# Editing an antibody Fv against a DUF2508 domain-containing protein

The target, a DUF2508 domain-containing protein from Bacillota: MPKTAAREQHVNASDLSPEQQKLLRDVLKAREEWRAAHSYFNNASDPALVDHAILLLEAAERKYMFLLKEAKAQGLTVDAF

The starting Fv: VH: QVQLVQSGAEVKKPGSSVKVSCKASGYSITLIHTHWVRQAPGQGLEWMGWIDADKDETQYNEKFKGRVTITADKSTSTAYMELSSLRSEDTAVYYCARGLSYLDYWGQGTTVTVSS VL: DIQMTQSPSSLSASVGDRVTITCKASQNIYRLLAWYQQKPGKAPKSLISSASTLQSGVPSRFSGSGSGTDFTLTISSLQPEDFATYFCQQPGKNGWTFGQGTKVEIK

In silico complex, binder last:
């Protein structure tokens, strides 16, 4: 088996408190929600769907940016390999 | 703290290429798009493109499509922008920045001078 | 692509003045508009996102308003450190665009 290089930029979940583990999960979930909203926005062509996609994108972006700032405030480095 | 640090200034001849690096610290470049924006002397800001380093997806400003390549190295948290077939009008400060719908952190800028 | 047109291109004002800068989008961008401040020789700094959301560390004299196609950046009481060029920006699905900039000079 090929030797796996150490992932020095990864945060090991076993080193985190339960509260920090939840924050990490929330950040990663919010990133996926943002990506889905961004994809929907990029692919929407019907004006009514574009309006809906914009609202979803704005909401998802605000949530994700808030959680990223929260993670930074706790000194967490989140890698989403 | 979030920081974007770019490679140093470049002086290039017409017809050559330049590759500028952008090292992210305080976060992984897989978490948020990295954008490239340039500014010619005395001019406004011109968006060049972005990369989603996690999915290795890019979007380029059509003006630069065919000459610009944006890449990323996830292991070093570093994004790159390469501009080929340089002309004098490509003389500008090149910025990297991160963002989703707006750019919350910017690199210090890299001056690229194209002269014969 | 979506064109962003700022008005005015430049202005001069005195310390304490109320300054208003406008940005018009060529089509509806809802509230997806950001404002940046750039001082000579420096990278731009984010001031406002989503038309009206003030960024961390930005003085409360800055405010943004608008939706759809018409947006405004207001500085309620101009300070000497507000000498800069201001840009609006939209994150269009067919490409991001900036306004051409508004240079604010202190008398």

The site was mostly helical. VH faced target R31, W34, R35 and H38, along with E61, Y64 and M65, while VL covered target F41 to A44 and D51 to E58. Numbering runs sequentially along each chain, without an antibody numbering scheme.

All structures and binding effects here were computed, and none was measured. Each design was compared with the template, meaning the best design up to that point.

## CDR-H2 and the VL loops

VH D54F was predicted to bind far more weakly. The aspartate, in CDR-H2, had packed against target R35 and formed a salt bridge with it, despite lying near the like charge of target E32. Phenylalanine cannot supply that charge pairing, and the design had no reliable pose.

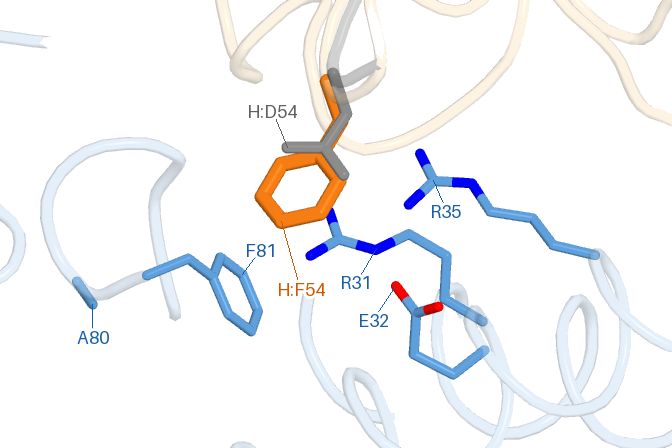
VH D54F with target R31, E32, R35, A80 and F81; close-ups show the old side chain in gray, the new in orange and target residues in blue. In every panel, a dashed line is a polar contact in that particular model; the description keeps to bonds found in a majority of the models.

With VL L32V, computed binding went down. This CDR-L1 leucine had rested against target I54. The variant could not be placed with confidence, but valine may simply be too short to keep that hydrophobic contact.

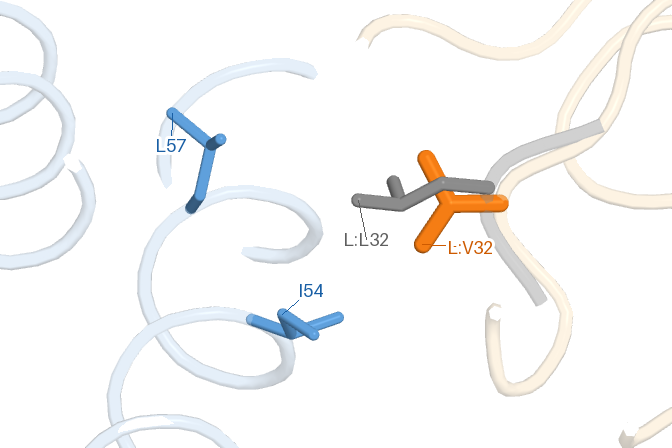
VL L32V beside target I54 and L57.

VL G92S weakened the modelled interaction. The glycine, in CDR-L3, had only grazed target F41, and the serine design's pose was uncertain. A small hydroxyl group probably had little to offer an aromatic neighbor.

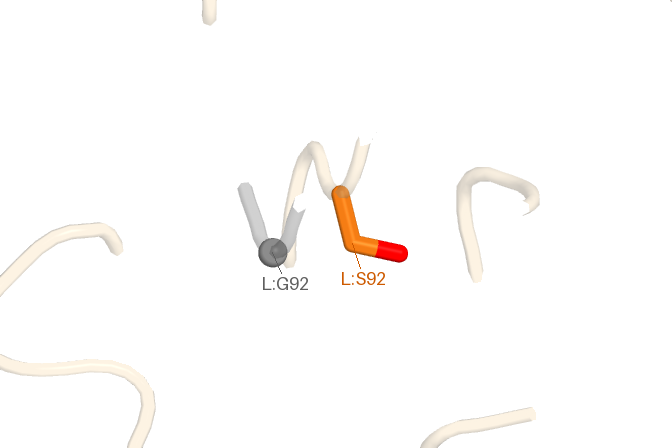
VL G92S, with no target residue near enough to draw.

For VH D54W, computed binding fell sharply, and no trustworthy pose emerged. Tryptophan can stack against arginine, but its ring apparently did not make up for the aspartate's salt bridge to target R35.

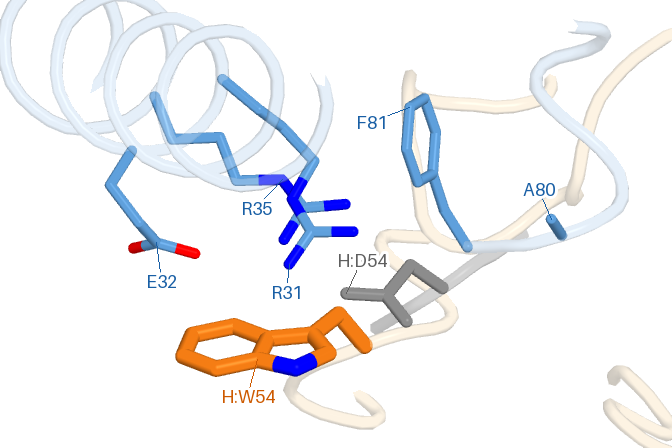
VH D54W among target R31, E32, R35, A80 and F81.

VH D54L was also predicted to bind much more weakly, again without a dependable pose. Leucine branches like aspartate and is closer to it in size, so bulk alone seemed an unlikely explanation for the losses opposite target R35.

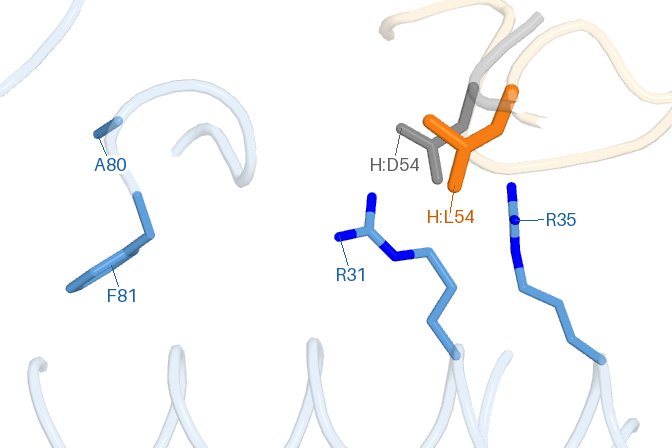
VH D54L with target R31, R35, A80 and F81.

## CDR-H3, CDR-L1 and CDR-H1

VH Y102D made the modelled interaction much weaker. The CDR-H3 tyrosine had only brushed target E61 and M65, and the variant's placement was unresolved. A new negative charge near target E61 may have been repulsive, or the ring may have supported the loop.

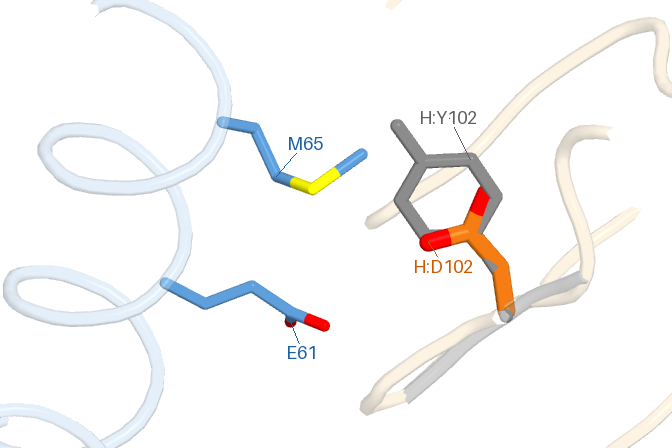
VH Y102D laid onto the earlier design's pose, near target E61 and M65.

Computed binding dropped steeply with VL L32A, which had no convincing pose. Alanine removes most of the side chain that had met target I54. Since valine had cost less, the pattern suggested that hydrophobic reach mattered here.

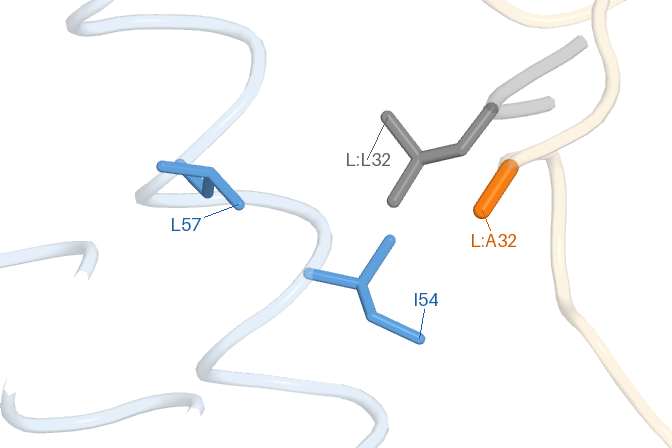
VL L32A next to target I54 and L57.

VH I32L was predicted to bind more tightly and became the template. In CDR-H1, isoleucine had packed against target M65, whereas leucine lay against target L68. The two are isomers, so moving the branch farther from the backbone probably gave a better fit to this hydrophobic patch.

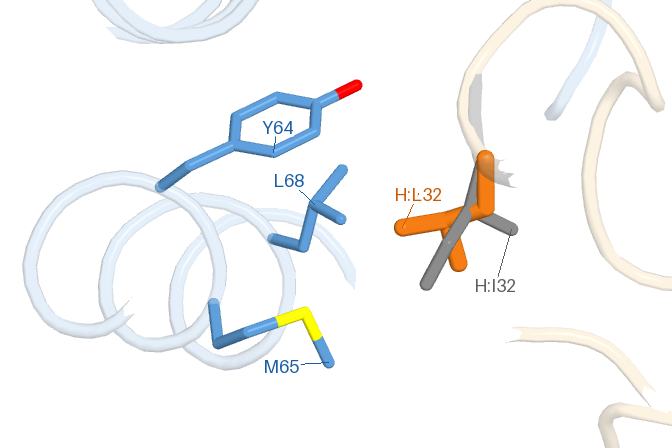
VH I32L with target Y64, M65 and L68.

## The loops facing target R35 and F41

VH K55R left computed binding about the same, and the lysine stayed. Both side chains, in CDR-H2, lay against target R35, putting positive charges close together. Arginine added a salt bridge to target E32, but with no evident net benefit.

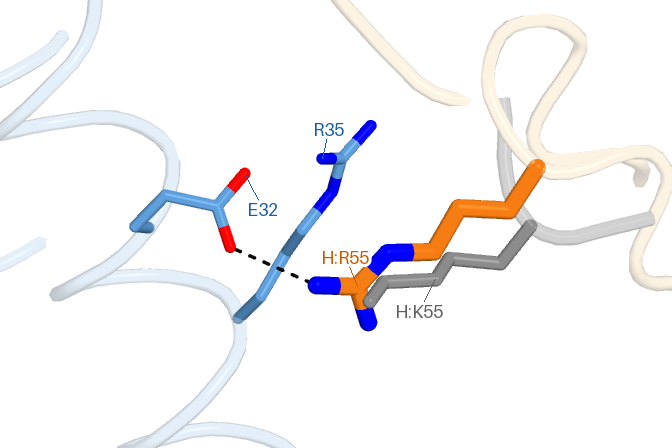
VH K55R near target E32 and R35.

With VH D54N, the modelled interaction got far weaker, and the pose was unreliable. Asparagine keeps nearly the shape and much of the polarity of aspartate, but is neutral. This was the clearest hint that the template depended on a negative charge here, facing target R35.

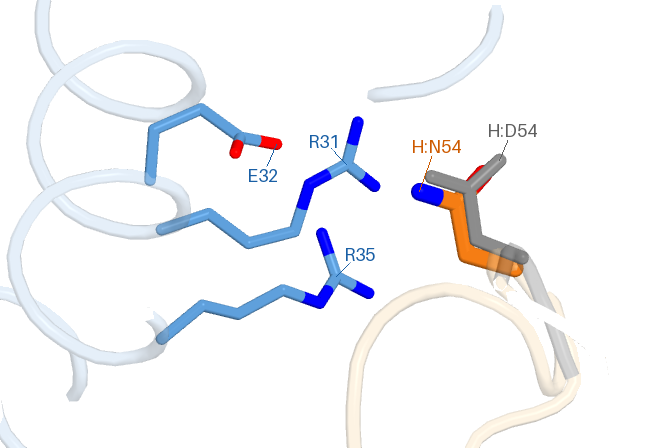
VH D54N beside target R31, E32 and R35.

VL K93G sent computed binding a long way down. The CDR-L3 lysine had packed against target F41 and N42 and hydrogen-bonded to the backbone of target A44. Glycine has no side chain for either job and may also loosen the loop, though no firm pose was available to confirm this.

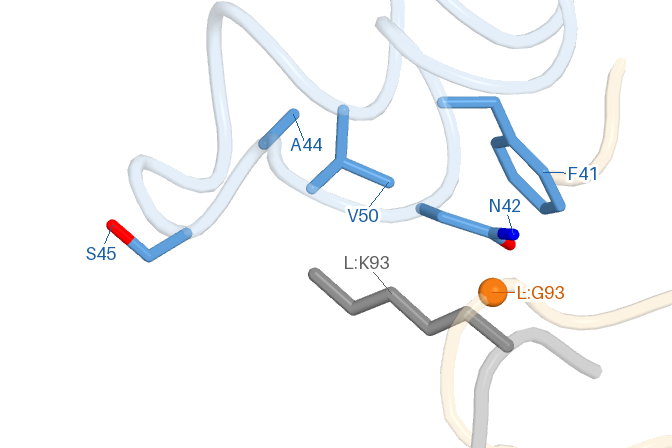
VL K93G with target F41, N42, A44, S45 and V50.

VH D52H was predicted to bind more weakly. In CDR-H2, the aspartate's salt bridge to target R35 gave way to a hydrogen bond, and the histidine packed against target W34. Elsewhere, VH T30 gained a hydrogen bond to the backbone of target F81, but VH L32 lost its packing on target L68. The new contacts apparently did not cover the losses.

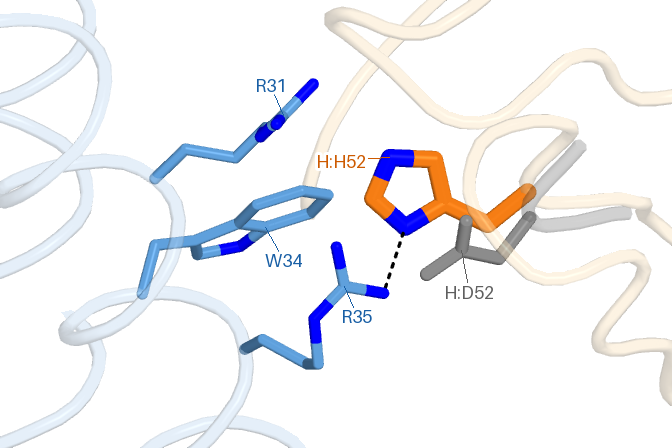
VH D52H with target R31, W34 and R35.

## The VH contacts around target M65 and L68

Computed binding went down with VH L32V. Valine made only glancing contact with target L68, where leucine had packed, and neighboring VH L31 lost its packing on target F81. Like isoleucine, valine branches next to the backbone, so leucine's shape and reach both seemed useful.

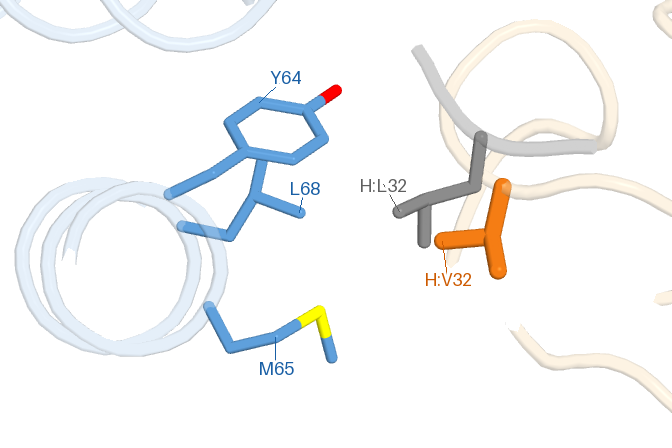
VH L32V facing target Y64, M65 and L68.

VH Y102F left the modelled interaction essentially unchanged and was not carried forward. Tyrosine had just skimmed target M65, and phenylalanine made no consistent target contact. The hydroxyl therefore looked dispensable, and the earlier loss with aspartate more likely came from adding a charge or removing the ring.

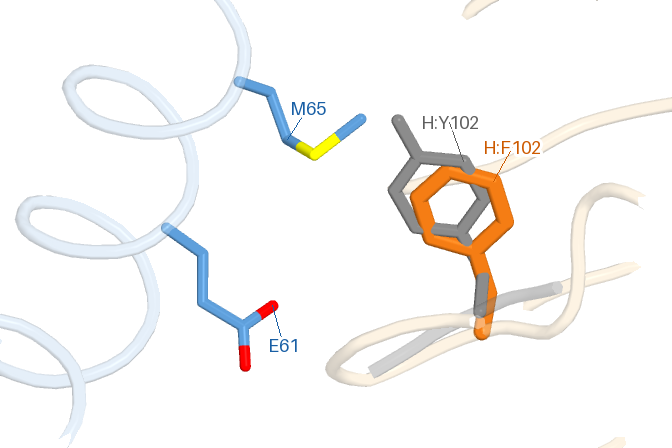
VH Y102F near target E61 and M65.

## CDR-L3, CDR-H2 and CDR-H3

VL K93T weakened predicted binding. Threonine still packed against target F41 and N42, but the hydrogen bond to the backbone of target A44 disappeared. Its loss was milder than glycine's, suggesting that both the packing and lysine's long reach to the backbone contributed.

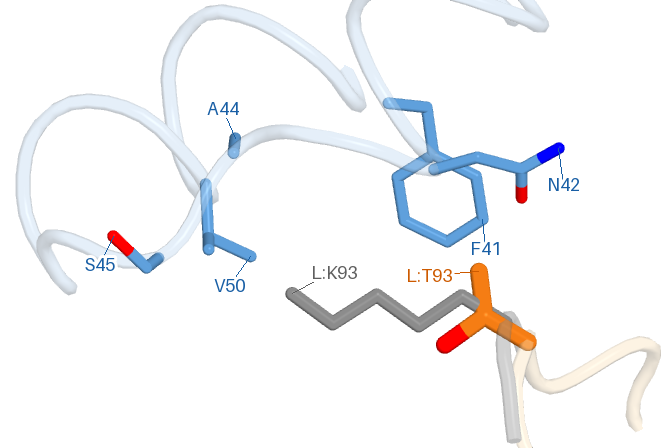
VL K93T with target F41, N42, A44, S45 and V50.

VH D52Y strengthened the modelled interaction and became the template. Tyrosine gave up the salt bridge to target R35 and packed against both target W34 and R35. The surrounding contacts shifted too: VH D54 lost its packing and salt bridge with target R35, while VH E57 formed a salt bridge and VH H33 a hydrogen bond to that arginine. VH L31 also gained packing on target V78.

Tyrosine's larger ring may have covered this surface better than histidine's, while the arginine still had an acidic partner. The VH D54 edits had all been made before this rearrangement, so their lesson may not transfer to it.

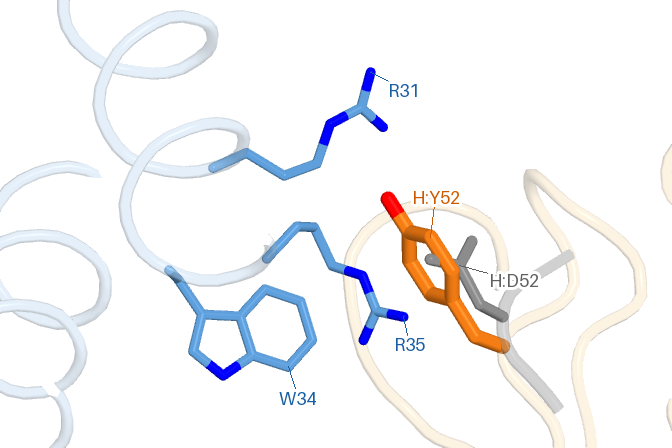
VH D52Y beside target R31, W34 and R35.

With VL G92F, computed binding went up, and the edit joined the template. Glycine had made no lasting target contact, whereas phenylalanine packed against target F41 and I54. Given the loss with serine, the gain probably came from a side chain large and hydrophobic enough to reach both.

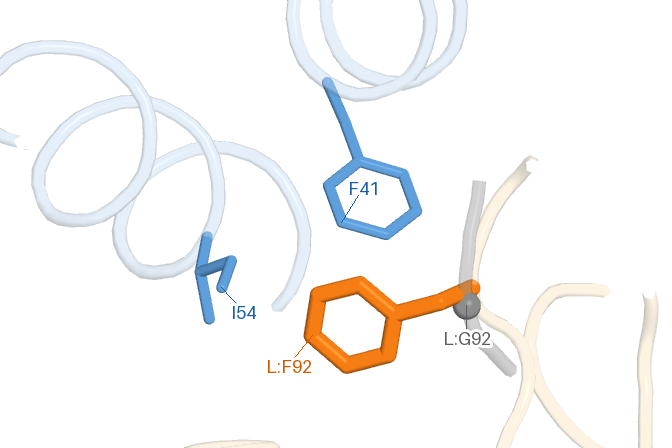
VL G92F with target F41 and I54.

VH S101G was predicted to bind far more weakly. The CDR-H3 serine had hydrogen-bonded to target E61 through both its backbone and its side chain, and glycine kept no stable target contact. VL K93 gained packing on target F41, but VH H33 lost its packing on target H38, as did VL L32 on target E58. The serine therefore seemed to anchor more than its own loop.

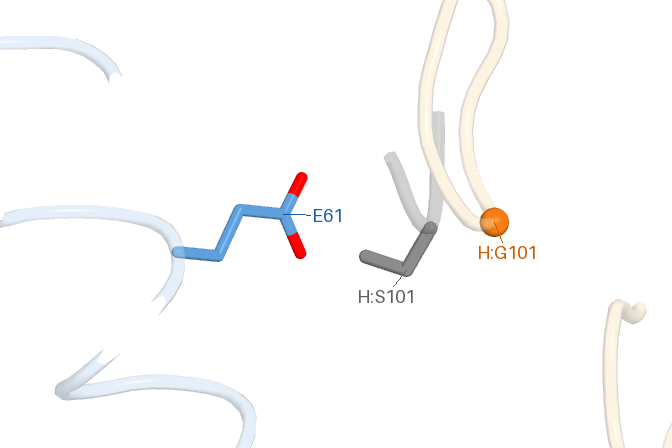
VH S101G next to target E61.

## The overall interface

The best design carried VH I32L + VH D52Y + VL G92F. It had a confidently modelled interface and was predicted to bind far more tightly than the starting Fv.

Its sequence: VH: QVQLVQSGAEVKKPGSSVKVSCKASGYSITLLHTHWVRQAPGQGLEWMGWIYADKDETQYNEKFKGRVTITADKSTSTAYMELSSLRSEDTAVYYCARGLSYLDYWGQGTTVTVSS VL: DIQMTQSPSSLSASVGDRVTITCKASQNIYRLLAWYQQKPGKAPKSLISSASTLQSGVPSRFSGSGSGTDFTLTISSLQPEDFATYFCQQPFKNGWTFGQGTKVEIK

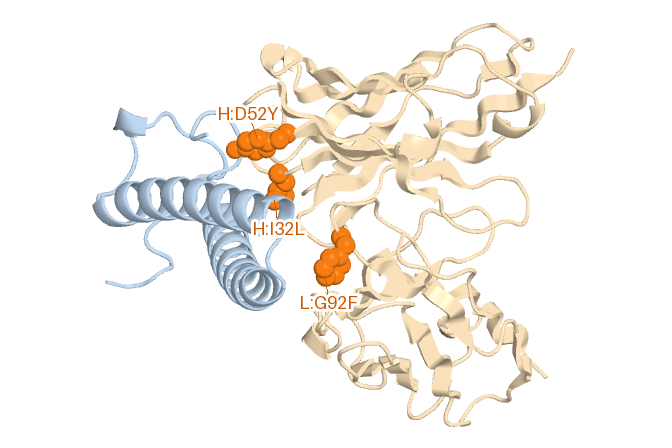
The whole final complex, with the target in pale blue, the binder in pale orange and side chains that differ from the start as orange spheres.

## What this target wants from a binder

The predictions favored well-fitted hydrophobic side chains on the helical surface: leucine at VH 32 against target Y64 and L68, leucine at VL 32 against target I54, and phenylalanine at VL 92 against target F41 and I54. VH W50, VH L100 and VL Y30 also packed on the target, but were never edited.

Around target R35, the predictions favored tyrosine at VH 52 with an acidic partner nearby, supplied first by VH D52 and D54 and later by VH E57. They also favored serine at VH 101 for hydrogen bonding to target E61, and lysine at VL 93 for reaching the backbone of target N42 and A44. VH 55 tolerated lysine or arginine, and VH 102 tyrosine or phenylalanine.

The predictions argued against shortening either leucine at position 32, trimming VH S101 or VL K93, and placing histidine at VH 52, serine at VL 92 or aspartate at VH 102. They also disfavored neutralizing VH D54, at least while it was paired with target R35.